# Tuning a nanobody against a GNAT family N-acetyltransferase

The target is a GNAT family N-acetyltransferase from Actinomycetes.

Target sequence: MAGEWEITPATRADAGEILTLQRACWVQEAIANDDLRIPTLHETLADVQAGLGEWDTYVVRQAGRLIGSVRGRTVSPDGGVDGGVDAADAEWEIGRLMVAPDLQGGGLGRALLEHIQAVAPAGVRRMWLFTGAASERNHRLYARAGFRLRRDRPGPGPTAVVFAKTVR

Starting nanobody, numbered sequentially along its chain: QVQLVESGGGLVQPGGSLRLSCAASGFGFEFFGMTWVRQAPGKGPEWIAVIWYDGPTHRTDSTKGRFTISRDNAKNTLYLQMTSLKPEDTALYYCAKIEGSIYPASPLYRGPGTQVTVSS

In silico complex, binder last:
């Protein structure tokens, strides 16, 4: 079964299923953190489509069903995702790691996390991701991949925490 | 589509105050964190402050105590109250919608900015 998951770049045609998966995945996060106002539950199709233009998004399908997704982009330590930053100072932001709820725990999340790290631009020295403070499964996944919790930087929301990893 | 328009910049003497505004449209403003970023000539962007959808704020150490971020969700407007301004605060100030990192992602998620110039 190794290699059964074919991870491919997302296209605009995937946007609707990405939104659907996002809603399914973040409802549990919202419940766990007692917070139905989190942005991932309120993004629209247009927001997802815009994100496909700003992020390198990857998807996995099984029997035609979109069952997983993850995205990455180059960011500056001081801000921005574009050419205001030397390539030597660039960092890789990882986000929206999503596995269909009925398929969680089978290694797909790890495969997606490995994939998005592998496609990072050459020369990136640091990788970042954000996750909910109460998302214990995600914390274990990221820790096993070499990411460490950073309390010295704010996450993208009041219940989000930052994990970071230095690359070689 | 996200539209953000900043206003309230201008020329001010050291020690002065300004209030910047950012009018937002094209998205559900009340559900997203918002941030202020500045860019001085010849420098990269510098994050200043963030306010999340439920009110909590964080701000960079360099402006702590002088700049206050706030929002009015009924008016879809973000604010930055600046006091005790210094020449090193001279920069283009712009607001941005948070869509992952607290750093601005691209022109699609930020406004064109408003110039603040602090000089004798």
């Amino acid at each position: 079964m190794a290699g059964e998951w074919e991870i491919t770049p997302a296209t605009r045609a995937d946007a609707g299923e990405i939104l659907t998966l996002q809603r399914a995945c973040w409802v549990q996060e919202a419940i766990a953190n007692d917070d139905l106002r989190i942005p991932t539950l309120h993004e629209t199709l247009a927001d997802v489509q815009a994100g496909l233009g700003e992020w390198d998004t990857y998807v996995v399908r099984q029997a035609g069903r979109l069952i997983g997704s993850v995205r990455g982009r180059t960011v500056s330590p001081d801000g921005g995702v574009d050419g205001g930053v030397d390539a030597a100072d660039a960092e890789w932001e990882i986000g929206r790691l999503m596995v269909a709820p009925d398929l969680q725990g089978g290694g797909l999340g790890r495969a997606l996390l490995e994939h998005i790290q592998a496609v990072a631009p050459a020369g990136v020295r640091r990788m970042w991701l954000f996750t909910g403070a109460a998302s214990e499964r995600n914390h274990r996944l990221y820790a096993r991949a070499g990411f460490r919790l950073r309390r010295d930087r704010p996450g993208p929301g009041p219940t989000a925490v930052v994990f970071a990893k230095t690359v070689r | 589509q996200v539209q953000l328009v900043e206003s309230g910049g201008g020329l001010v003497q050291p020690g002065g105050s300004l209030r910047l505004s950012c009018a937002a449209s094209g998205f559900g403003f009340e559900f997203f964190g918002m941030t202020w970023v500045r860019q001085a000539p010849g420098k990269g962007p510098e994050w200043i402050a963030v306010i999340w959808y439920d009110g909590p704020t964080h701000r960079t150490d360099s402006t702590k105590g002088r700049f206050t971020i706030s929002r009015d969700n009924a008016k879809n407007t973000l604010y930055l109250q600046m006091t005790s301004l210094k020449p090193e605060d001279t920069a283009l100030y712009y607001c941005a919608k948070i869509e992952g990192s607290i750093y601005p992602a691209s022109p699609l998620y930020r406004g064109p900015g408003t110039q603040v110039t602090v000089s004798s």

All structures and binding effects here are computed predictions that only experiments could confirm.

## 1. F31->L/Y103->L

What effect should we expect from F31->L/Y103->L in the binder? Far weaker predicted binding, so the start remains the parent sequence. There, binder F31 rests against target H42, and binder Y103 against target P77 and R153. The variant cannot be placed reliably. Flat rings may suit these surfaces better than leucines, though either mutation could be responsible.

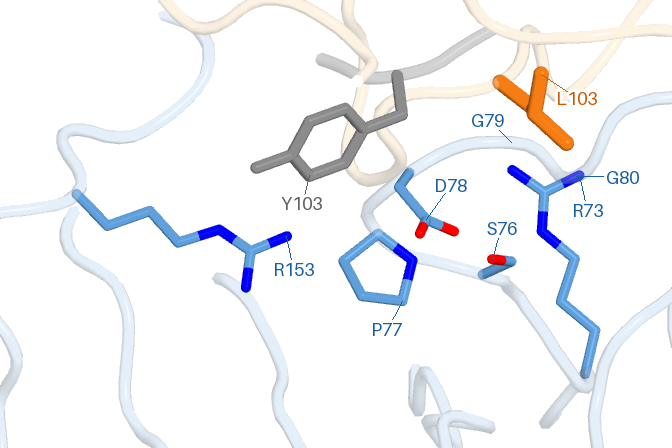
Y103->L near target P77 and R153, with the old side chain gray, the new one orange and target residues blue. These views use one predicted model apiece and draw its polar contacts as dashes; only those that persist from model to model count as bonds in the text.

## 2. E99->D/L108->A

What would E99->D/L108->A do to binding, if anything? It is predicted to strengthen it, and both mutations carry forward. In CDR3, the shorter D99 keeps a hydrogen bond to target W55 but loses those links that E99 makes to target R71 and R73. Binder A108 lets go of target E54, while binder S101 gains a hydrogen bond to target E93. These contacts do not readily explain the gain.

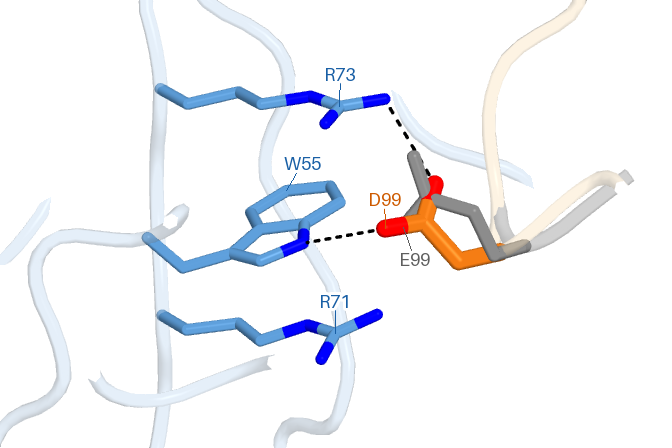
E99->D beside target W55, R71 and R73.

## 3. F31->N/S101->W

Does F31->N/S101->W retain, exceed or fall short of the parent sequence's binding? It falls far short in the prediction, with no dependable binding geometry. The mutations remove a ring touching target R37 and H42 and a serine hydrogen-bonded to target E93. Tryptophan may be too bulky here, but its effect is not isolated.

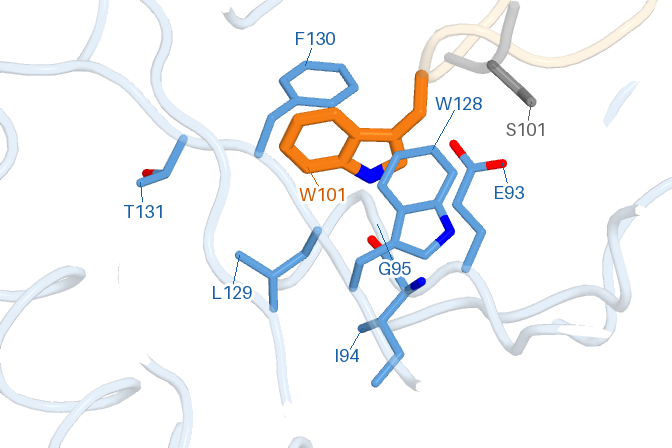
S101->W laid onto the parent's pose, near target E93, W128 and F130.

## 4. F31->Y/G100->E

Up, down or flat: where does F31->Y/G100->E send binding? Down, by prediction. Binder Y31 still meets target R37 and H42. Where binder G100 only grazes target E93 and F130, glutamate lies against F130 and forms a salt bridge with target R96. Burying an acid near target E93 may cost more than that bridge returns.

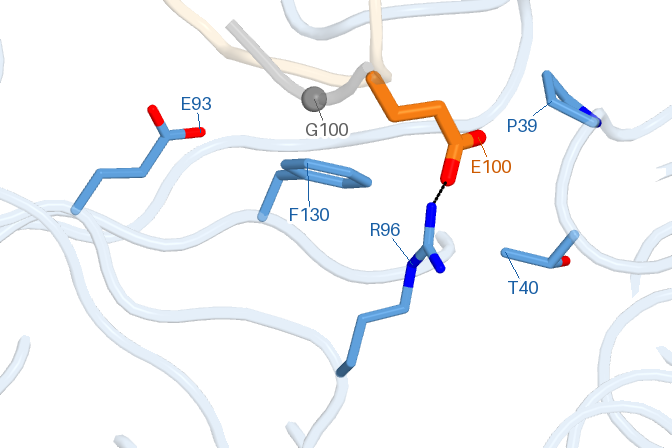
G100->E among target E93, R96 and F130.

## 5. K97->Y

What is the expected effect of K97->Y? Greatly diminished binding is predicted, and no convincing pose emerges. Binder K97 forms a salt bridge with target D47, which neutral tyrosine cannot do. This single mutation accounts for the loss, probably through the missing charge, the added bulk or both.

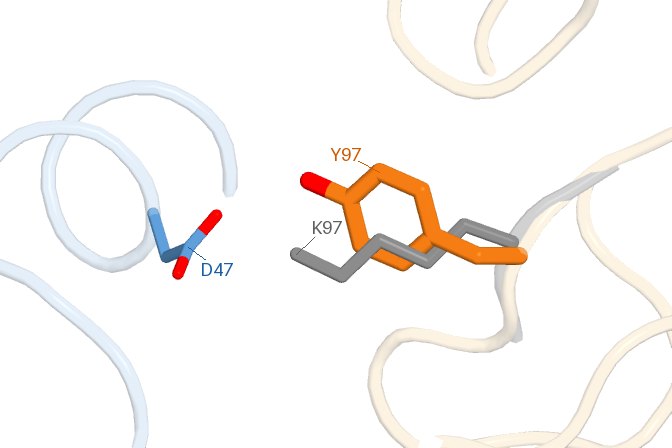
K97->Y laid onto the parent's pose, beside target D47.

## 6. F31->Y/G100->H

What would you expect F31->Y/G100->H to do to binding? The prediction is that it strengthens it, making this the parent sequence. Binder Y31 keeps the same partners, while H100 nestles among target W26, I38, P39, T40, F130 and P156, hydrogen-bonding to the P156 backbone. Binder I102 also gains contacts with target E93 and W128.

Only position 100 distinguishes this from variant 4, so histidine outperforms glutamate. A ring that can donate a hydrogen bond plausibly suits this largely nonpolar pocket.

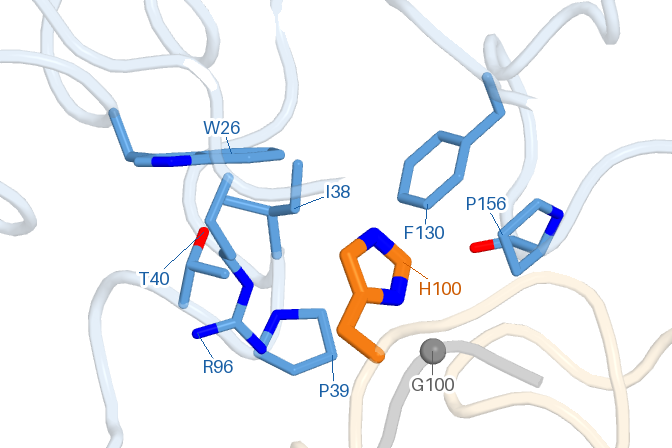
G100->H among target W26, I38, P39, T40, F130 and P156.

## 7. H100->I/A108->H

Does H100->I/A108->H match, exceed or fall short of the parent sequence? Its predicted binding falls short. Binder I100 still touches target P39, F130 and P156, but loses the rest of the pocket and the backbone hydrogen bond. Binder H108 adds packing with target A50 and a hydrogen bond to target E54. The pocket losses may outweigh these additions, though binder Y109 also loses its bond to target D47.

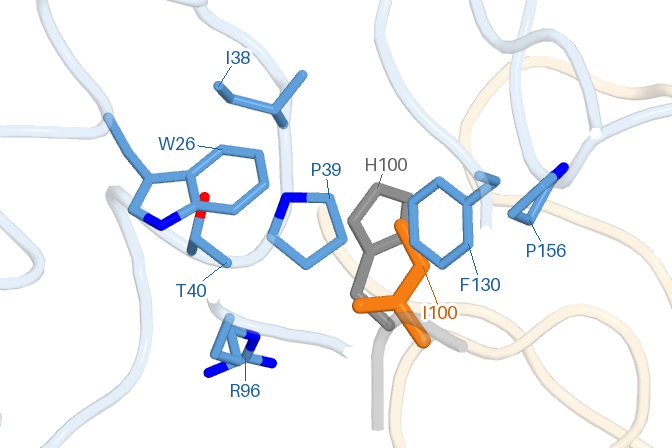
H100->I with target W26, P39, F130 and P156.

## 8. P56->S

Does binding go up, go down or stay flat with P56->S? Down, as modelled. Neither residue at this CDR2 position touches the target consistently, so direct contacts offer no explanation. Proline may hold the loop in shape, since nearby binder Y53 and D54 lose contact with target G157 while binder W52 gains it.

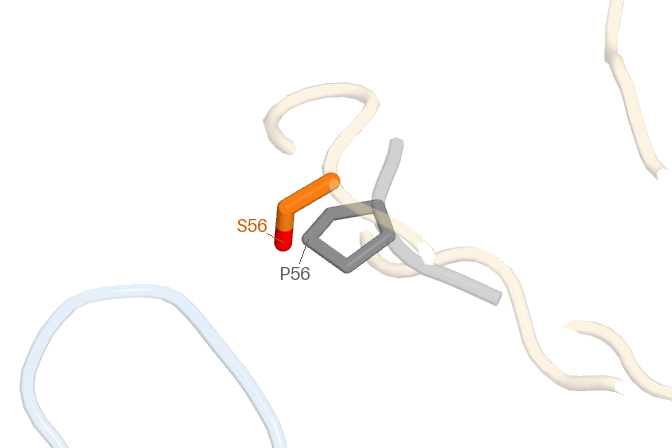
P56->S, with no target residue close enough to draw.

## 9. Y53->Q/D99->Y

What should Y53->Q/D99->Y do to binding? It is expected to diminish it sharply. Binder Y53 hydrogen-bonds to target D35 and spreads across target R37, I38, P39, G157 and P158; glutamine keeps only P39. Binder D99, which in this parent sequence pairs with target R71 and R73, becomes a tyrosine lying against target A50, G51 and E54. Lost packing and lost charge pairing could both contribute.

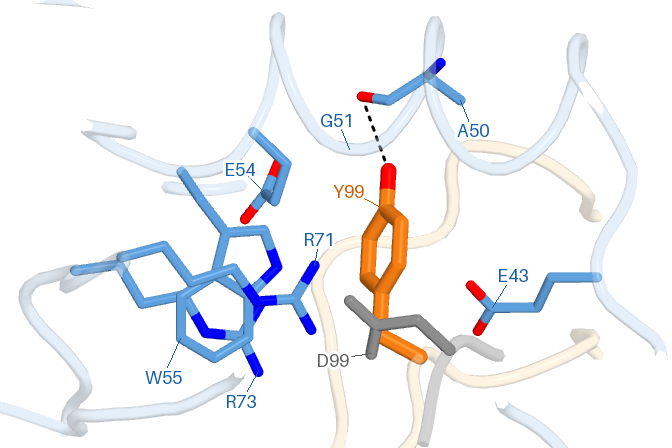
D99->Y near target A50, E54, R71 and R73.

## 10. S101->M/I102->K

How might S101->M/I102->K change binding strength? It is predicted to weaken it greatly, and the binder shifts position. Binder M101 trades serine's hydrogen bond to target R73 for packing around target V75 and W128. Binder I102 sits against target W128, L129, F130 and V162, whereas lysine merely brushes target D78. That greasy patch probably disfavors a charge, although methionine may share the blame.

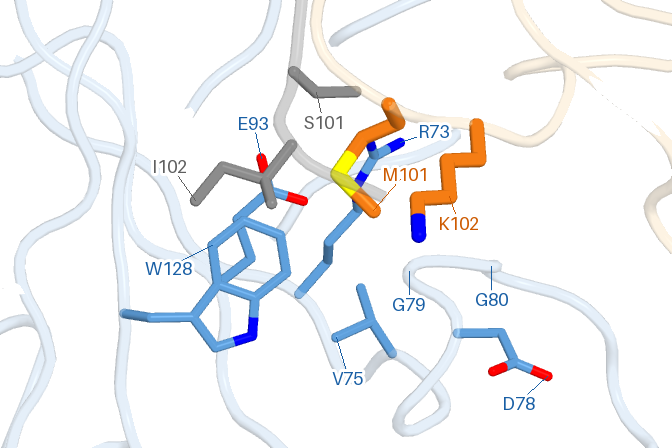
S101->M/I102->K near target R73, V75, D78 and W128.

## 11. H100->K/A108->K

Will H100->K/A108->K retain, exceed or fall short of the parent sequence's binding? It is computed to fall far short, and its placement is uncertain. Lysine at binder position 100 replaces the ring fitted between target P39 and F130 with a flexible, charged chain. That seems costly, but we cannot separate it from binder position 108, where alanine only skims target A50 and E54.

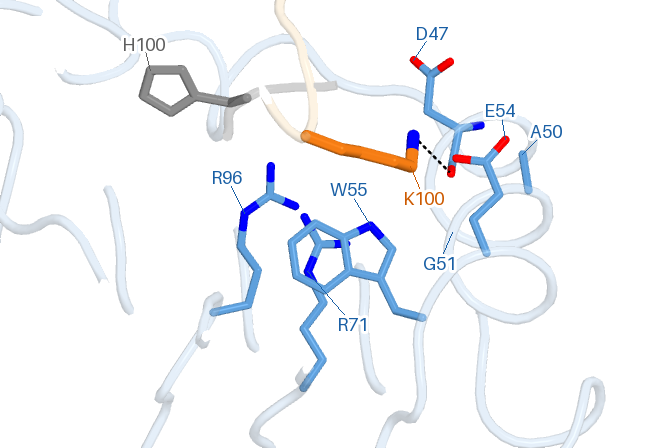
H100->K with target D47, E54, W55 and R71.

## 12. Y53->H/Y109->F

Up, down or flat for Y53->H/Y109->F? Predicted binding goes far down, with no trustworthy pose to inspect. Histidine may be too short to reproduce binder Y53's bond to target D35. Phenylalanine lacks the hydroxyl of binder Y109, a residue that hydrogen-bonds to target D47 and the backbone of target A46. Either loss could matter.

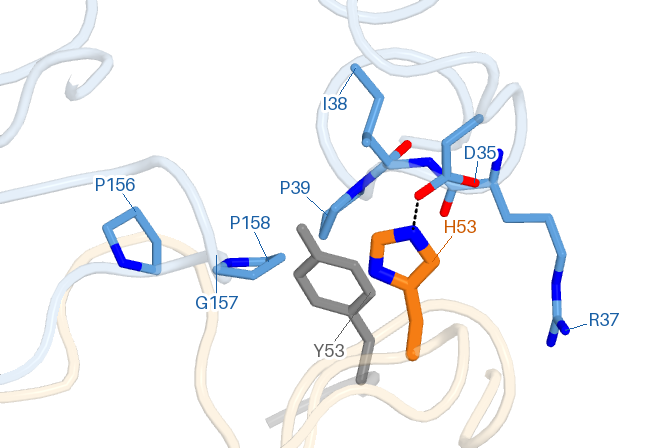
Y53->H near target D35, R37, P39 and P158.

## 13. Y31->F/Y109->W

What effect do you expect from Y31->F/Y109->W? Enhanced binding is predicted, and both mutations enter the parent sequence. Binder position 31 returns to phenylalanine, still against target R37 and H42. Binder W109 lies across target A46, D47 and A50. Its broader ring may compensate for tyrosine's hydrogen bonds, though the credit belongs to the pair.

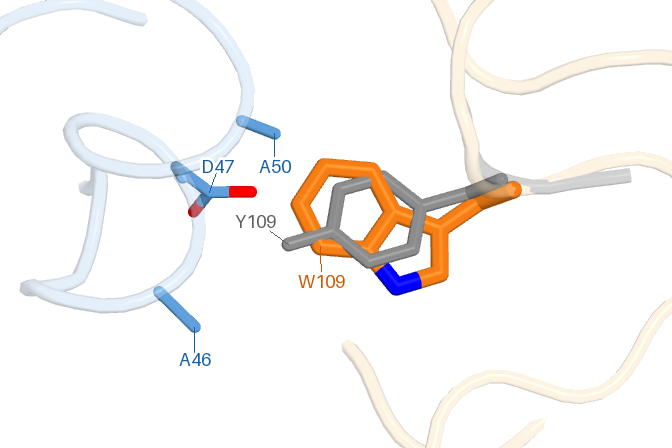
Y109->W beside target A46, D47 and A50.

## 14. F32->I/Y103->F

What, if anything, would F32->I/Y103->F do to binding? Weaken it severely, the prediction says, leaving no well-defined complex. In the parent sequence, binder F32 covers target P39, H42 and E43, while binder Y103 meets target V75, P77, W128 and R153. The ring at 32 or the hydroxyl at 103 may be needed; this variant cannot tell us which.

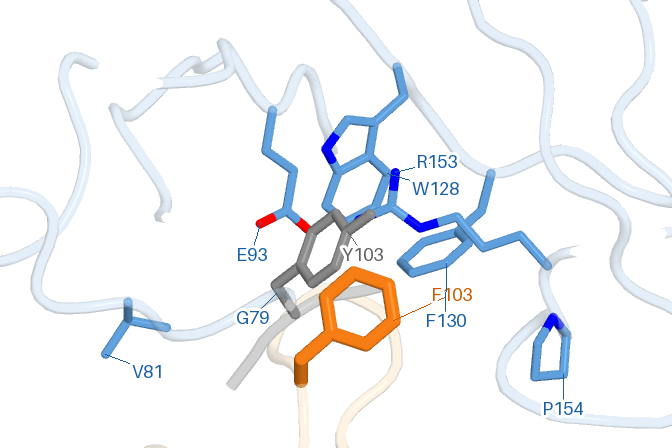
Y103->F near target E93, W128 and R153.

## 15. W52->L

Does W52->L retain, exceed or fall short of the parent sequence's binding? It exceeds it in the prediction and is kept. Both side chains touch target P156. Elsewhere, binder H100 exchanges contact with target W26 for I38, and binder S101 regains its hydrogen bond to target E93. The smaller leucine may let CDR3 settle differently, though the contacts do not establish why.

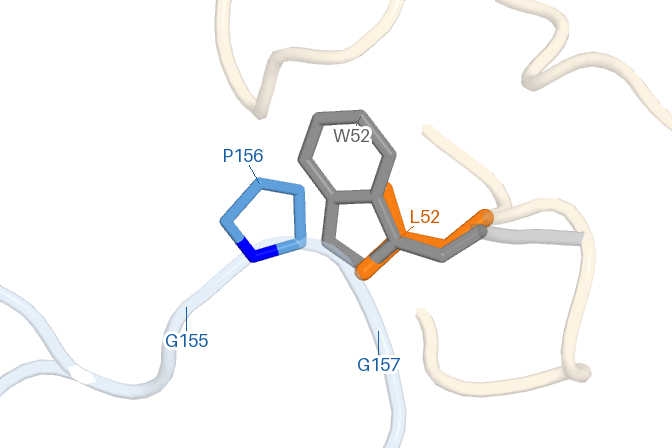
W52->L beside target G155, P156 and G157.

## What this target wants from a binder

The best design is variant 15, carrying W52->L/E99->D/G100->H/L108->A/Y109->W. It is predicted to bind far better than the start, with a confidently modelled interface.

Final sequence: QVQLVESGGGLVQPGGSLRLSCAASGFGFEFFGMTWVRQAPGKGPEWIAVILYDGPTHRTDSTKGRFTISRDNAKNTLYLQMTSLKPEDTALYYCAKIDHSIYPASPAWRGPGTQVTVSS

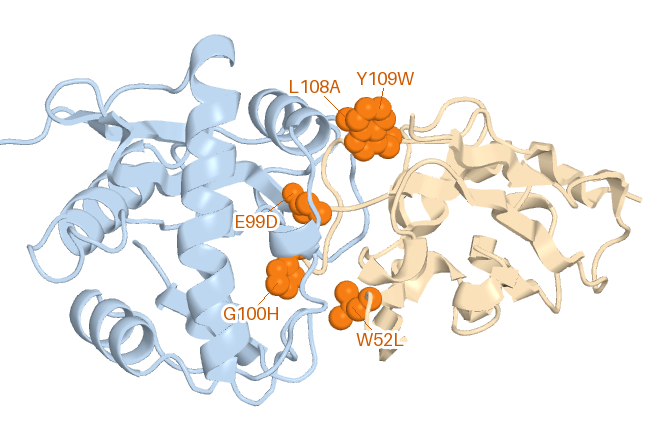
The whole final complex, target pale blue and binder pale orange, with side chains that differ from the start as orange spheres.

The predictions favor a CDR3 that combines charge pairing with close packing. Binder K97 supplies a positive charge for target D47, binder D99 a short acid for target R71 and R73, and binder S101 a small hydroxyl for target R73 and E93. Binder H100 offers a hydrogen-bonding ring to the pocket around target P39, F130 and P156.

Around this core, they favor aromatic binder residues: F31 and F32 near target H42, Y53 by target D35 and P39, Y103 against target P77 and W128, and W109 by target A46 and D47. They also favor leucine over tryptophan at binder position 52, proline at 56, nonpolar isoleucine at 102 and a small alanine at 108.

They discourage tyrosine at binder position 97 and serine at 56. Less certainly, because the evidence comes from paired mutations, they argue against glutamate or lysine at 100, lysine at 102, bulky residues at 101, and trimming the aromatic side chains of F31, F32, Y53 or Y103.